The target is the arsenical resistance operon trans-acting repressor ArsD, from Eubacterium.

Target sequence: MKHKNQITIFAPIGAVKETPEALQIAVTIHALKGAGVNIRLVNFTDSPQDYSENIAVEEVLLRDGPDVFPLTIVDGEVFQKKEYPHYGELLAWSAGVPQVL

Starting nanobody, numbered sequentially along its chain: QVQLQESGGGLVQAGGSLKLSCTASGLTSNIKLMGWFRQIARKKREFVASIKLSDGSTNYLDSVKGRFIISRDDAKNTLYLQMNSLKPEDTAVYYCAAGHFSILTTYEEVYPYWGQGTQVTVSS

Computed backbone of the complex, before any changes:
């Protein structure tokens, strides 16, 4: 089965903290890339323009404020707010399994 | 890469005026917002003023409205903050900032680029 969908995870945009969740998502993304998933993690200090160029990101930032991050976008659609997804969720979304909730 | 440098800070008596400057280099066409923040000792940085680069629209902290004027010289890539009728409570380090969003202009989180700051001290 192909991993067709592009997944972008937007890290928090304020003061950066190294949390267990932030460390875990890096491990998760490494494993998913090894499985052929089209996935990337962006952070605001390195790539602030990626945030502002994504209309879905700007809309939820306006609606929910900066605490909306981390934010997961799959093919331009918001799939998860405020939490990093788990391995199984990301794998399913990469294969086109419909979003639940 | 965007670099910002403030100047014009100093010591001034209450009721006086200062004009801060922020020289910008490396600005790209996708920079949409510039602003000023200040940090009073041991407090979180506080929004002071912002200007949107597309239309020049401005926003001000209520306590400085009518006393401070943000402006910009596009030819010199320089942002200004004219501070009039200064009060001791305006004493702070003033920071220039720039960002890619044109929304949530009072949230420091939307400004990825910052200067080093310039001290303004207002004596009674």
């Amino acid at each position: 089965m192909k991993h067709k969908n592009q997944i972008t995870i937007f890290a928090p945009i304020g003061a950066v903290k190294e949390t267990p969740e932030a460390l875990q998502i890096a491990v998760t993304i490494h494993a998913l890339k090894g499985a052929g998933v089209n996935i990337r993690l962006v952070n605001f200090t390195d790539s602030p323009q990626d945030y502002s160029e994504n209309i879905a990101v700007e809309e939820v930032l306006l609606r929910d404020g900066p605490d909306v991050f981390p934010l997961t976008i799959v093919d331009g659609e918001v799939f998860q707010k405020k939490e990093y997804p788990h391995y199984g969720e990301l794998l399913a979304w990469s294969a086109g399994v419909p979003q639940v909730l | 890469q965007v670099q910002l440098q403030e100047s014009g800070g100093g010591l001034v008596q209450a009721g006086g005026s200062l004009k801060l400057s922020c020289t910008a280099s490396g600005l790209t066409s996708n920079i949409k917002l510039m602003g000023w923040f200040r940090q009073i000792a041991r407090k979180k940085r506080e929004f002071v003023a912002s200007i949107k680069l597309s239309d020049g629209s401005t926003n001000y902290l209520d306590s400085v409205k009518g006393r401070f004027i943000i402006s910009r010289d596009d030819a010199k890539n320089t942002l200004y903050l004219q501070m009039n009728s200064l009060k001791p409570e305006d004493t702070a380090v003033y920071y220039c900032a720039a960002g890619h969003f044109s929304i949530l202009t009072t949230y420091e989180e939307v400004y990825p680029y910052w200067g080093q700051g310039t001290q303004v001290t207002v004596s009674s």

Every structure and effect on binding described here was computed, not measured in an experiment.

The first design, Ile103→Pro in the nanobody's CDR3 loop, showed a large loss of predicted affinity. Isoleucine had rested against the target's Glu58 and Leu62, and with proline the complex could not be modelled reliably. Proline restricts the backbone and has a shorter reach, so it may have cost both the loop's shape and those contacts.

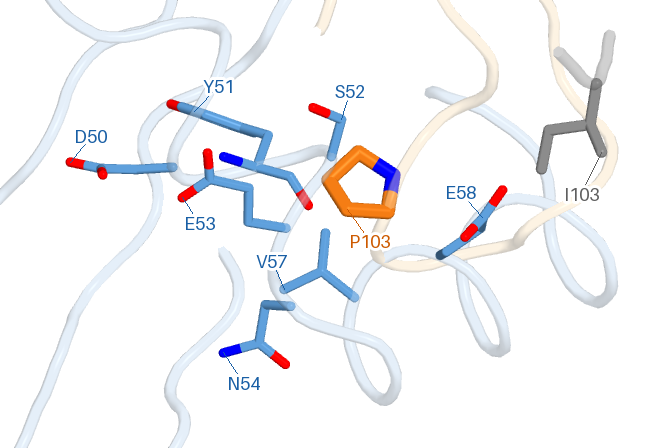
Ile103→Pro, laid onto the earlier design's pose near target Tyr51, Val57 and Glu58, with the old side chain gray, the new one orange and target residues blue. Each close-up shows one of several predicted models, with close polar atoms joined by dashes; some don't hold up in repeat predictions, and the text doesn't count them.

Compared with the starting nanobody, the CDR3 combination of Glu109→Lys, Val110→Leu and Pro112→Arg was predicted to bind better. Glu109 had lain against the target's Ile13, Gly14 and Pro66, whereas lysine formed a salt bridge with its Asp67. Arg112 kept proline's contacts with target Phe44 and Pro48, and also reached Thr45, hydrogen bonding to its backbone. Position 110 only grazed the target either way. Either new polar interaction could have helped, and all three mutations were carried forward.

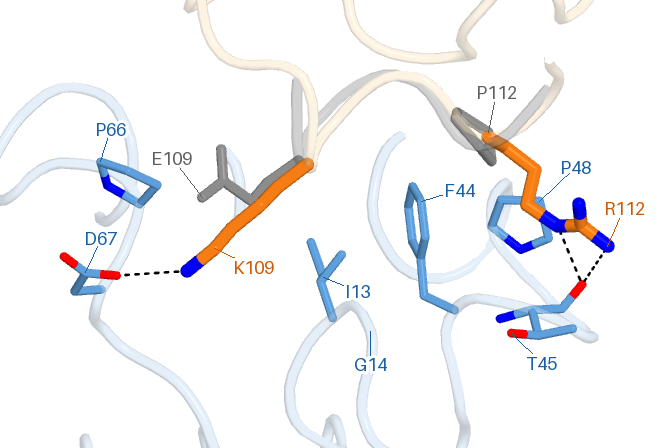
Pro112→Arg and Glu109→Lys, with target Phe44, Thr45, Pro48, Pro66 and Asp67.

When His100→Ser, Leu104→Met and Lys109→Trp were introduced into CDR3, binding was expected to weaken sharply. No dependable pose emerged. His100 had touched the target's Pro48, and Leu104 its Leu61 and Pro66. Serine offers less surface, methionine is more flexible than leucine, and tryptophan cannot form a salt bridge, so there were several possible causes.

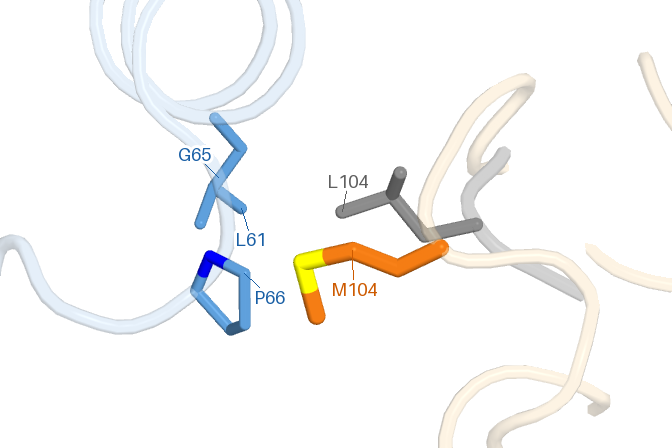
Leu104→Met, with target Leu61, Gly65 and Pro66.

A design pairing Asn30→Phe in CDR1 with Phe101→Leu and Leu110→Met in CDR3 lost much of its predicted affinity. Its position on the target was uncertain. Asn30 and Leu110 had made only glancing contacts, but Phe101 had nestled among the target's Phe44, Tyr51, Ser52, Glu58 and Leu61. That made the loss of its ring the natural suspect, though this design did not isolate it.

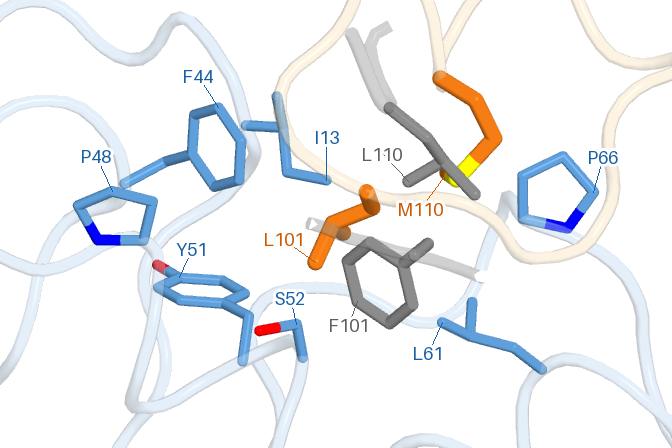
Phe101→Leu and Leu110→Met, with target Ile13, Phe44, Tyr51, Ser52 and Leu61.

Against the best design so far, Phe101→Ala, Ile103→Asn and Leu104→Ile together came out far worse in the prediction. The model found no convincing binding mode. These three nanobody residues had all touched the target's Leu61, forming a hydrophobic cluster. Removing the ring, adding a polar amide and shifting a branch point probably left too little to cover that surface.

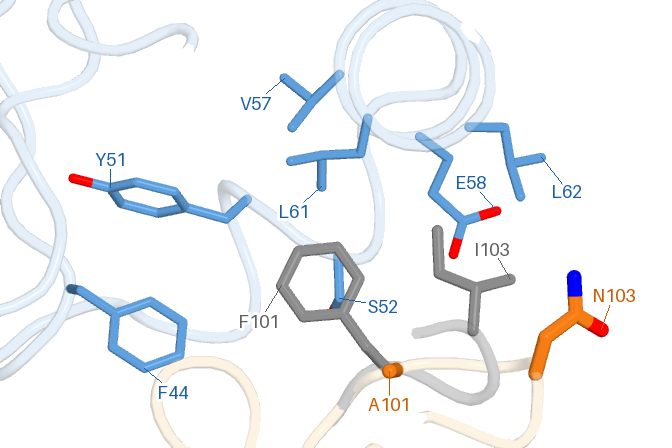
Phe101→Ala and Ile103→Asn, laid onto the earlier design's pose near target Phe44, Tyr51, Leu61 and Leu62.

With Leu104→Gly, Thr106→Val and Arg112→Pro in CDR3, binding was predicted to weaken. Glycine gave up leucine's contacts with the target's Leu61 and Pro66. Proline touched only target Phe44, losing Pro48 and the hydrogen bond to Thr45, while position 106 made no lasting contact before or after. The nanobody's Phe101 and Tyr107 picked up target Val57 and Gly65 respectively, apparently not enough to compensate.

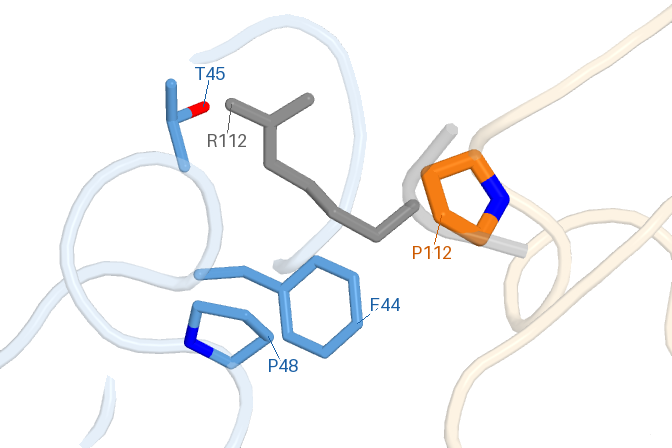
Arg112→Pro, with target Phe44, Thr45 and Pro48.

The variant carrying Ile103→Val, Leu104→Ile and Arg112→Gln suffered a steep drop in predicted affinity. It could not be placed on the target with confidence. The first two swaps look mild, but both reshape side chains that had met the target's Leu61, and glutamine is shorter than the arginine that had reached its Thr45 backbone. Keeping a similar chemical character was not sufficient here.

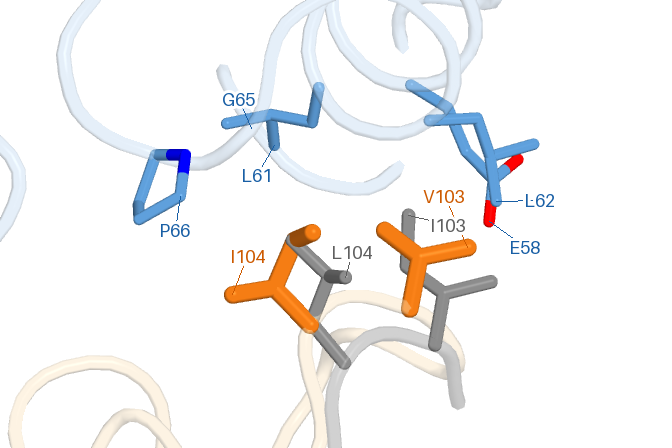
Leu104→Ile and Ile103→Val, with target Glu58, Leu61, Leu62 and Pro66.

Set beside the best design so far, Thr28→Ser in CDR1 with Glu108→Ala and Lys109→Gln in CDR3 was computed to bind better. Positions 28 and 108 had no persistent target contact in either form. Gln109 gave up the salt bridge with target Asp67 and settled against Pro66, so that charge pair was dispensable in this setting. The contacts do not readily explain the gain, although removing Glu108 might have eased repulsion from an acidic target surface. All three mutations were kept.

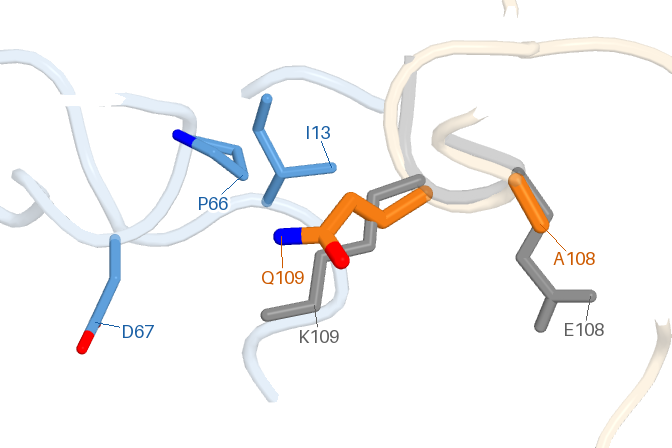
Lys109→Gln and Glu108→Ala, with target Ile13, Pro66 and Asp67.

Once Leu104→Pro was introduced on its own, binding was expected to become much weaker. Leucine had been touching the target's Leu61 and Gly65, and proline met Leu61 and Leu62 instead. Further along CDR3, Arg112 lost both its hydrogen bond to target Thr45 and its contact with Pro48, while Tyr107 and Leu110 each picked up a contact. This suggests that proline's rigid backbone changed how the whole loop sat.

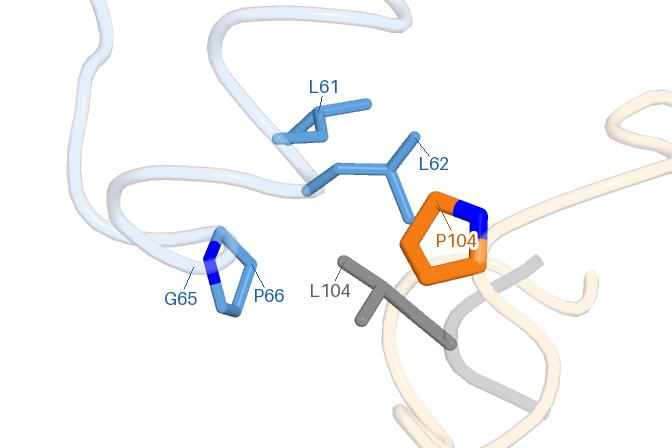
Leu104→Pro, with target Leu61, Leu62, Gly65 and Pro66.

Combining His100→Phe, Thr106→Asp and Arg112→Leu brought a large fall in predicted affinity. Phe100 still touched the target's Pro48 and Gln49, and Asp106 made no stable contact. Leu112 covered the same target residues as arginine, but its hydrocarbon side chain could not hydrogen bond to Thr45. The nanobody's Ile103 and Leu104 also lost target Glu58 and Leu61 respectively, while Tyr107 and Leu110 gained contacts. The missing bond, the shifted packing or the added negative charge could each have contributed.

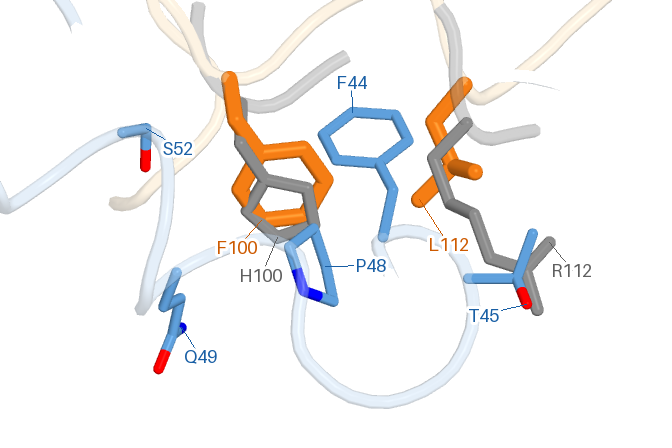
Arg112→Leu and His100→Phe, with target Phe44, Thr45, Pro48 and Gln49.

Relative to the best design so far, the single CDR1 mutation Asn30→Arg was predicted to bind better. Asparagine had been hydrogen bonded to the target's Gln49. Arginine dropped that bond but stayed against Gln49, and formed a salt bridge with target Glu53. Its length and positive charge likely let it use an acidic partner that asparagine could not, and the mutation was carried forward.

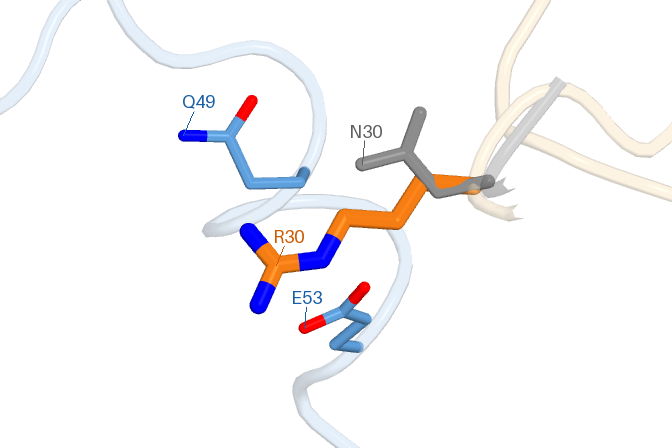
Asn30→Arg, with target Gln49 and Glu53.

With Phe101→Leu as the only change, binding was expected to weaken greatly. Phenylalanine had contacted the target's Phe44, Tyr51, Ser52 and Leu61, and leucine retained only Ser52. Being hydrophobic was evidently not enough. A broad, flat ring seems to span this partly aromatic site in a way that a smaller, branched side chain cannot.

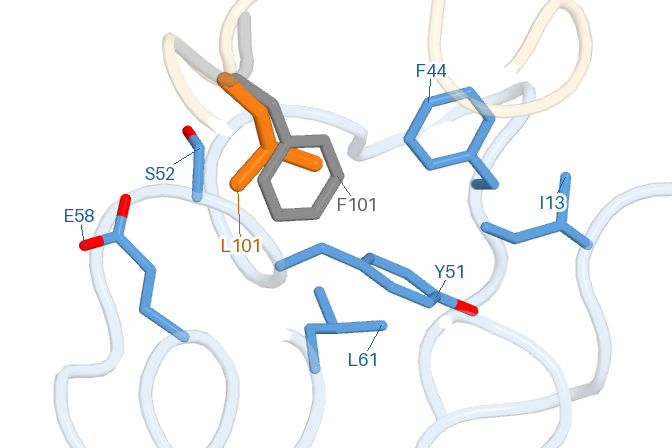
Phe101→Leu, with target Phe44, Tyr51, Ser52 and Leu61.

The CDR3 variant with Phe101→Tyr, Ile103→Asn and Tyr111→Phe had far lower predicted affinity. No trustworthy pose was found. Tyrosine kept the ring at 101 but added a hydroxyl in largely nonpolar surroundings, and asparagine put a polar group where isoleucine had met the target's Leu62. Tyr111 had only brushed target Phe44. The added polarity is a plausible cause, but the mutations could not be separated.

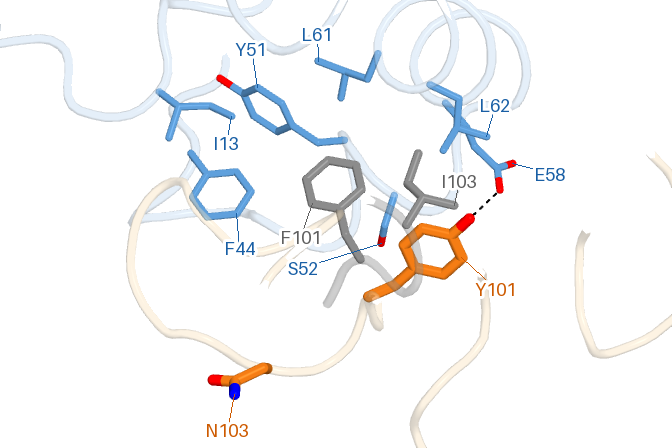
Phe101→Tyr and Ile103→Asn, with target Phe44, Tyr51, Leu61 and Leu62.

Compared with the best design so far, Ile103→Thr, Leu104→Asn and Tyr111→Thr were together predicted to be much worse. The modelled complex was again unreliable. Ile103 and Leu104 had covered the target's Leu62 and Leu61, and small polar side chains are poor partners for leucines. Losing the ring at 111 might also have unsettled the loop.

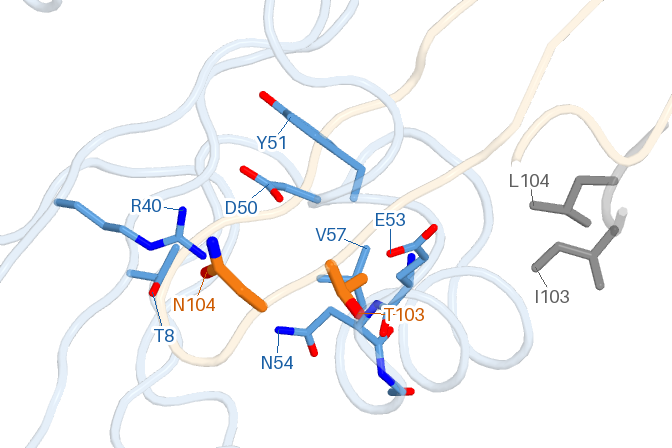
Ile103→Thr and Leu104→Asn, laid onto the earlier design's pose near target Tyr51, Asn54, Ile55 and Val57.

When Arg30→Ala, Phe101→Trp and Ser102→Leu went in together, predicted binding weakened severely. Alanine still touched the target's Gln49 but lost the salt bridge with Glu53. Tryptophan reached the same target residues as phenylalanine, and position 102 formed no regular contact either way. The nanobody's Leu104 slipped off target Gly65. The lost salt bridge probably mattered, though a poorer fit of the bulkier residues could have too.

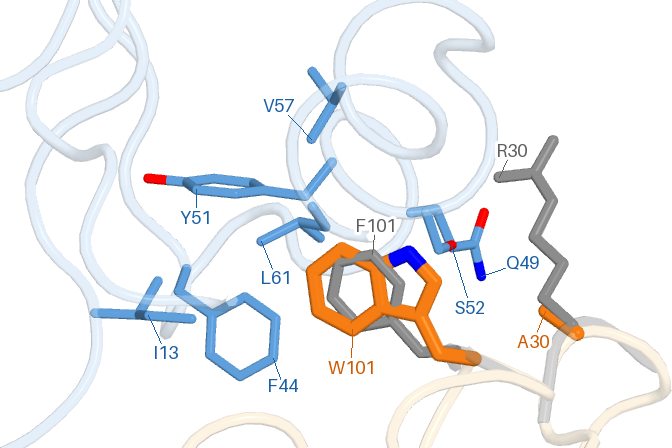
Phe101→Trp and Arg30→Ala, with target Phe44, Gln49, Tyr51, Ser52 and Leu61.

The design with Phe101→Gly, Ser102→Gly and Leu110→Phe showed a major loss of predicted affinity. It yielded no credible pose. Glycine removed the side chain that had sat between the target's Phe44, Tyr51 and Leu61, and two glycines in a row probably loosened CDR3. A new ring at 110, where leucine had only skimmed target Ile13 and Phe44, did not rescue it.

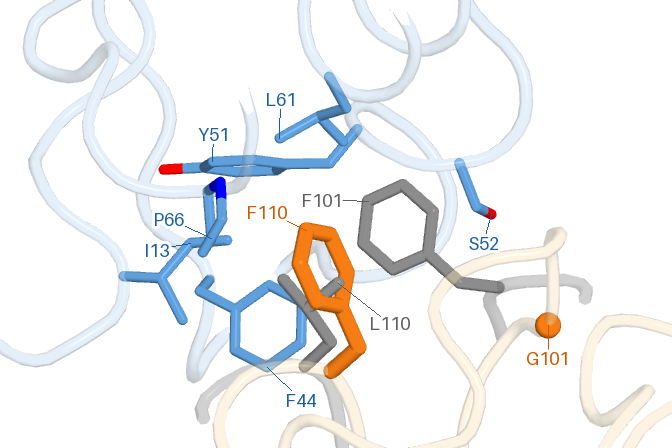
Phe101→Gly and Leu110→Phe, laid onto the earlier design's pose near target Ile13, Phe44, Tyr51 and Leu61.

Against the best design so far, Ile103→Leu, Tyr107→Thr and Tyr111→Asn were computed to be far worse. Where this variant sat on the target was unclear. Leucine changed the shape of the side chain facing the target's Glu58 and Leu62, while the other mutations removed a ring that had rested on its Pro66 and one lying near its Phe44. Any of these could have been responsible.

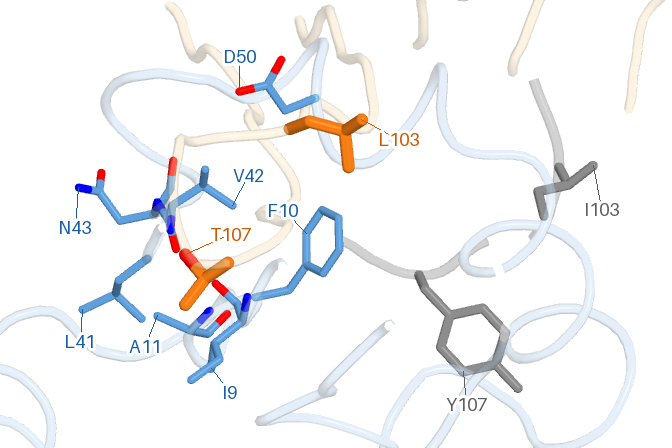
Ile103→Leu and Tyr107→Thr, laid onto the earlier design's pose near target Phe10, Leu41, Val42 and Asn43.

The best design overall carried Thr28→Ser, Asn30→Arg, Glu108→Ala, Glu109→Gln, Val110→Leu and Pro112→Arg. It was predicted to bind far better than the starting nanobody, with a confidently modelled interface.

Final sequence: QVQLQESGGGLVQAGGSLKLSCTASGLSSRIKLMGWFRQIARKKREFVASIKLSDGSTNYLDSVKGRFIISRDDAKNTLYLQMNSLKPEDTAVYYCAAGHFSILTTYAQLYRYWGQGTQVTVSS

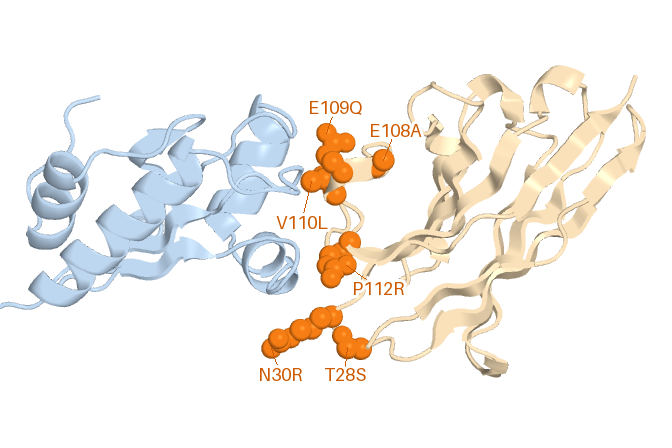
The whole final complex, with the target pale blue, the nanobody pale orange and the side chains that differ from the start as orange spheres.

On this target, the predictions favor a hydrophobic CDR3 core with long, basic side chains at its edges. The core is Phe101, set among the target's Phe44, Tyr51, Ser52 and Leu61, together with Ile103 against target Glu58 and Leu62, and Leu104 against target Leu61 and Gly65. Every design that altered one of these three did worse, although most carried other mutations too.

Around that core, the predictions favor arginine at 30 to pair with the target's Glu53, the only gain traced to a single mutation. They also favor arginine at 112, lying along target Phe44 and Pro48 and hydrogen bonding to the Thr45 backbone. His100 on target Pro48, and Tyr107 and Gln109 on target Pro66, complete the interface, with no need for a salt bridge to Asp67. The clearest things to avoid are proline at 103 or 104 and leucine in place of the ring at 101. Evidence from combined mutations also argues against small or polar residues in the core, and against giving up either arginine.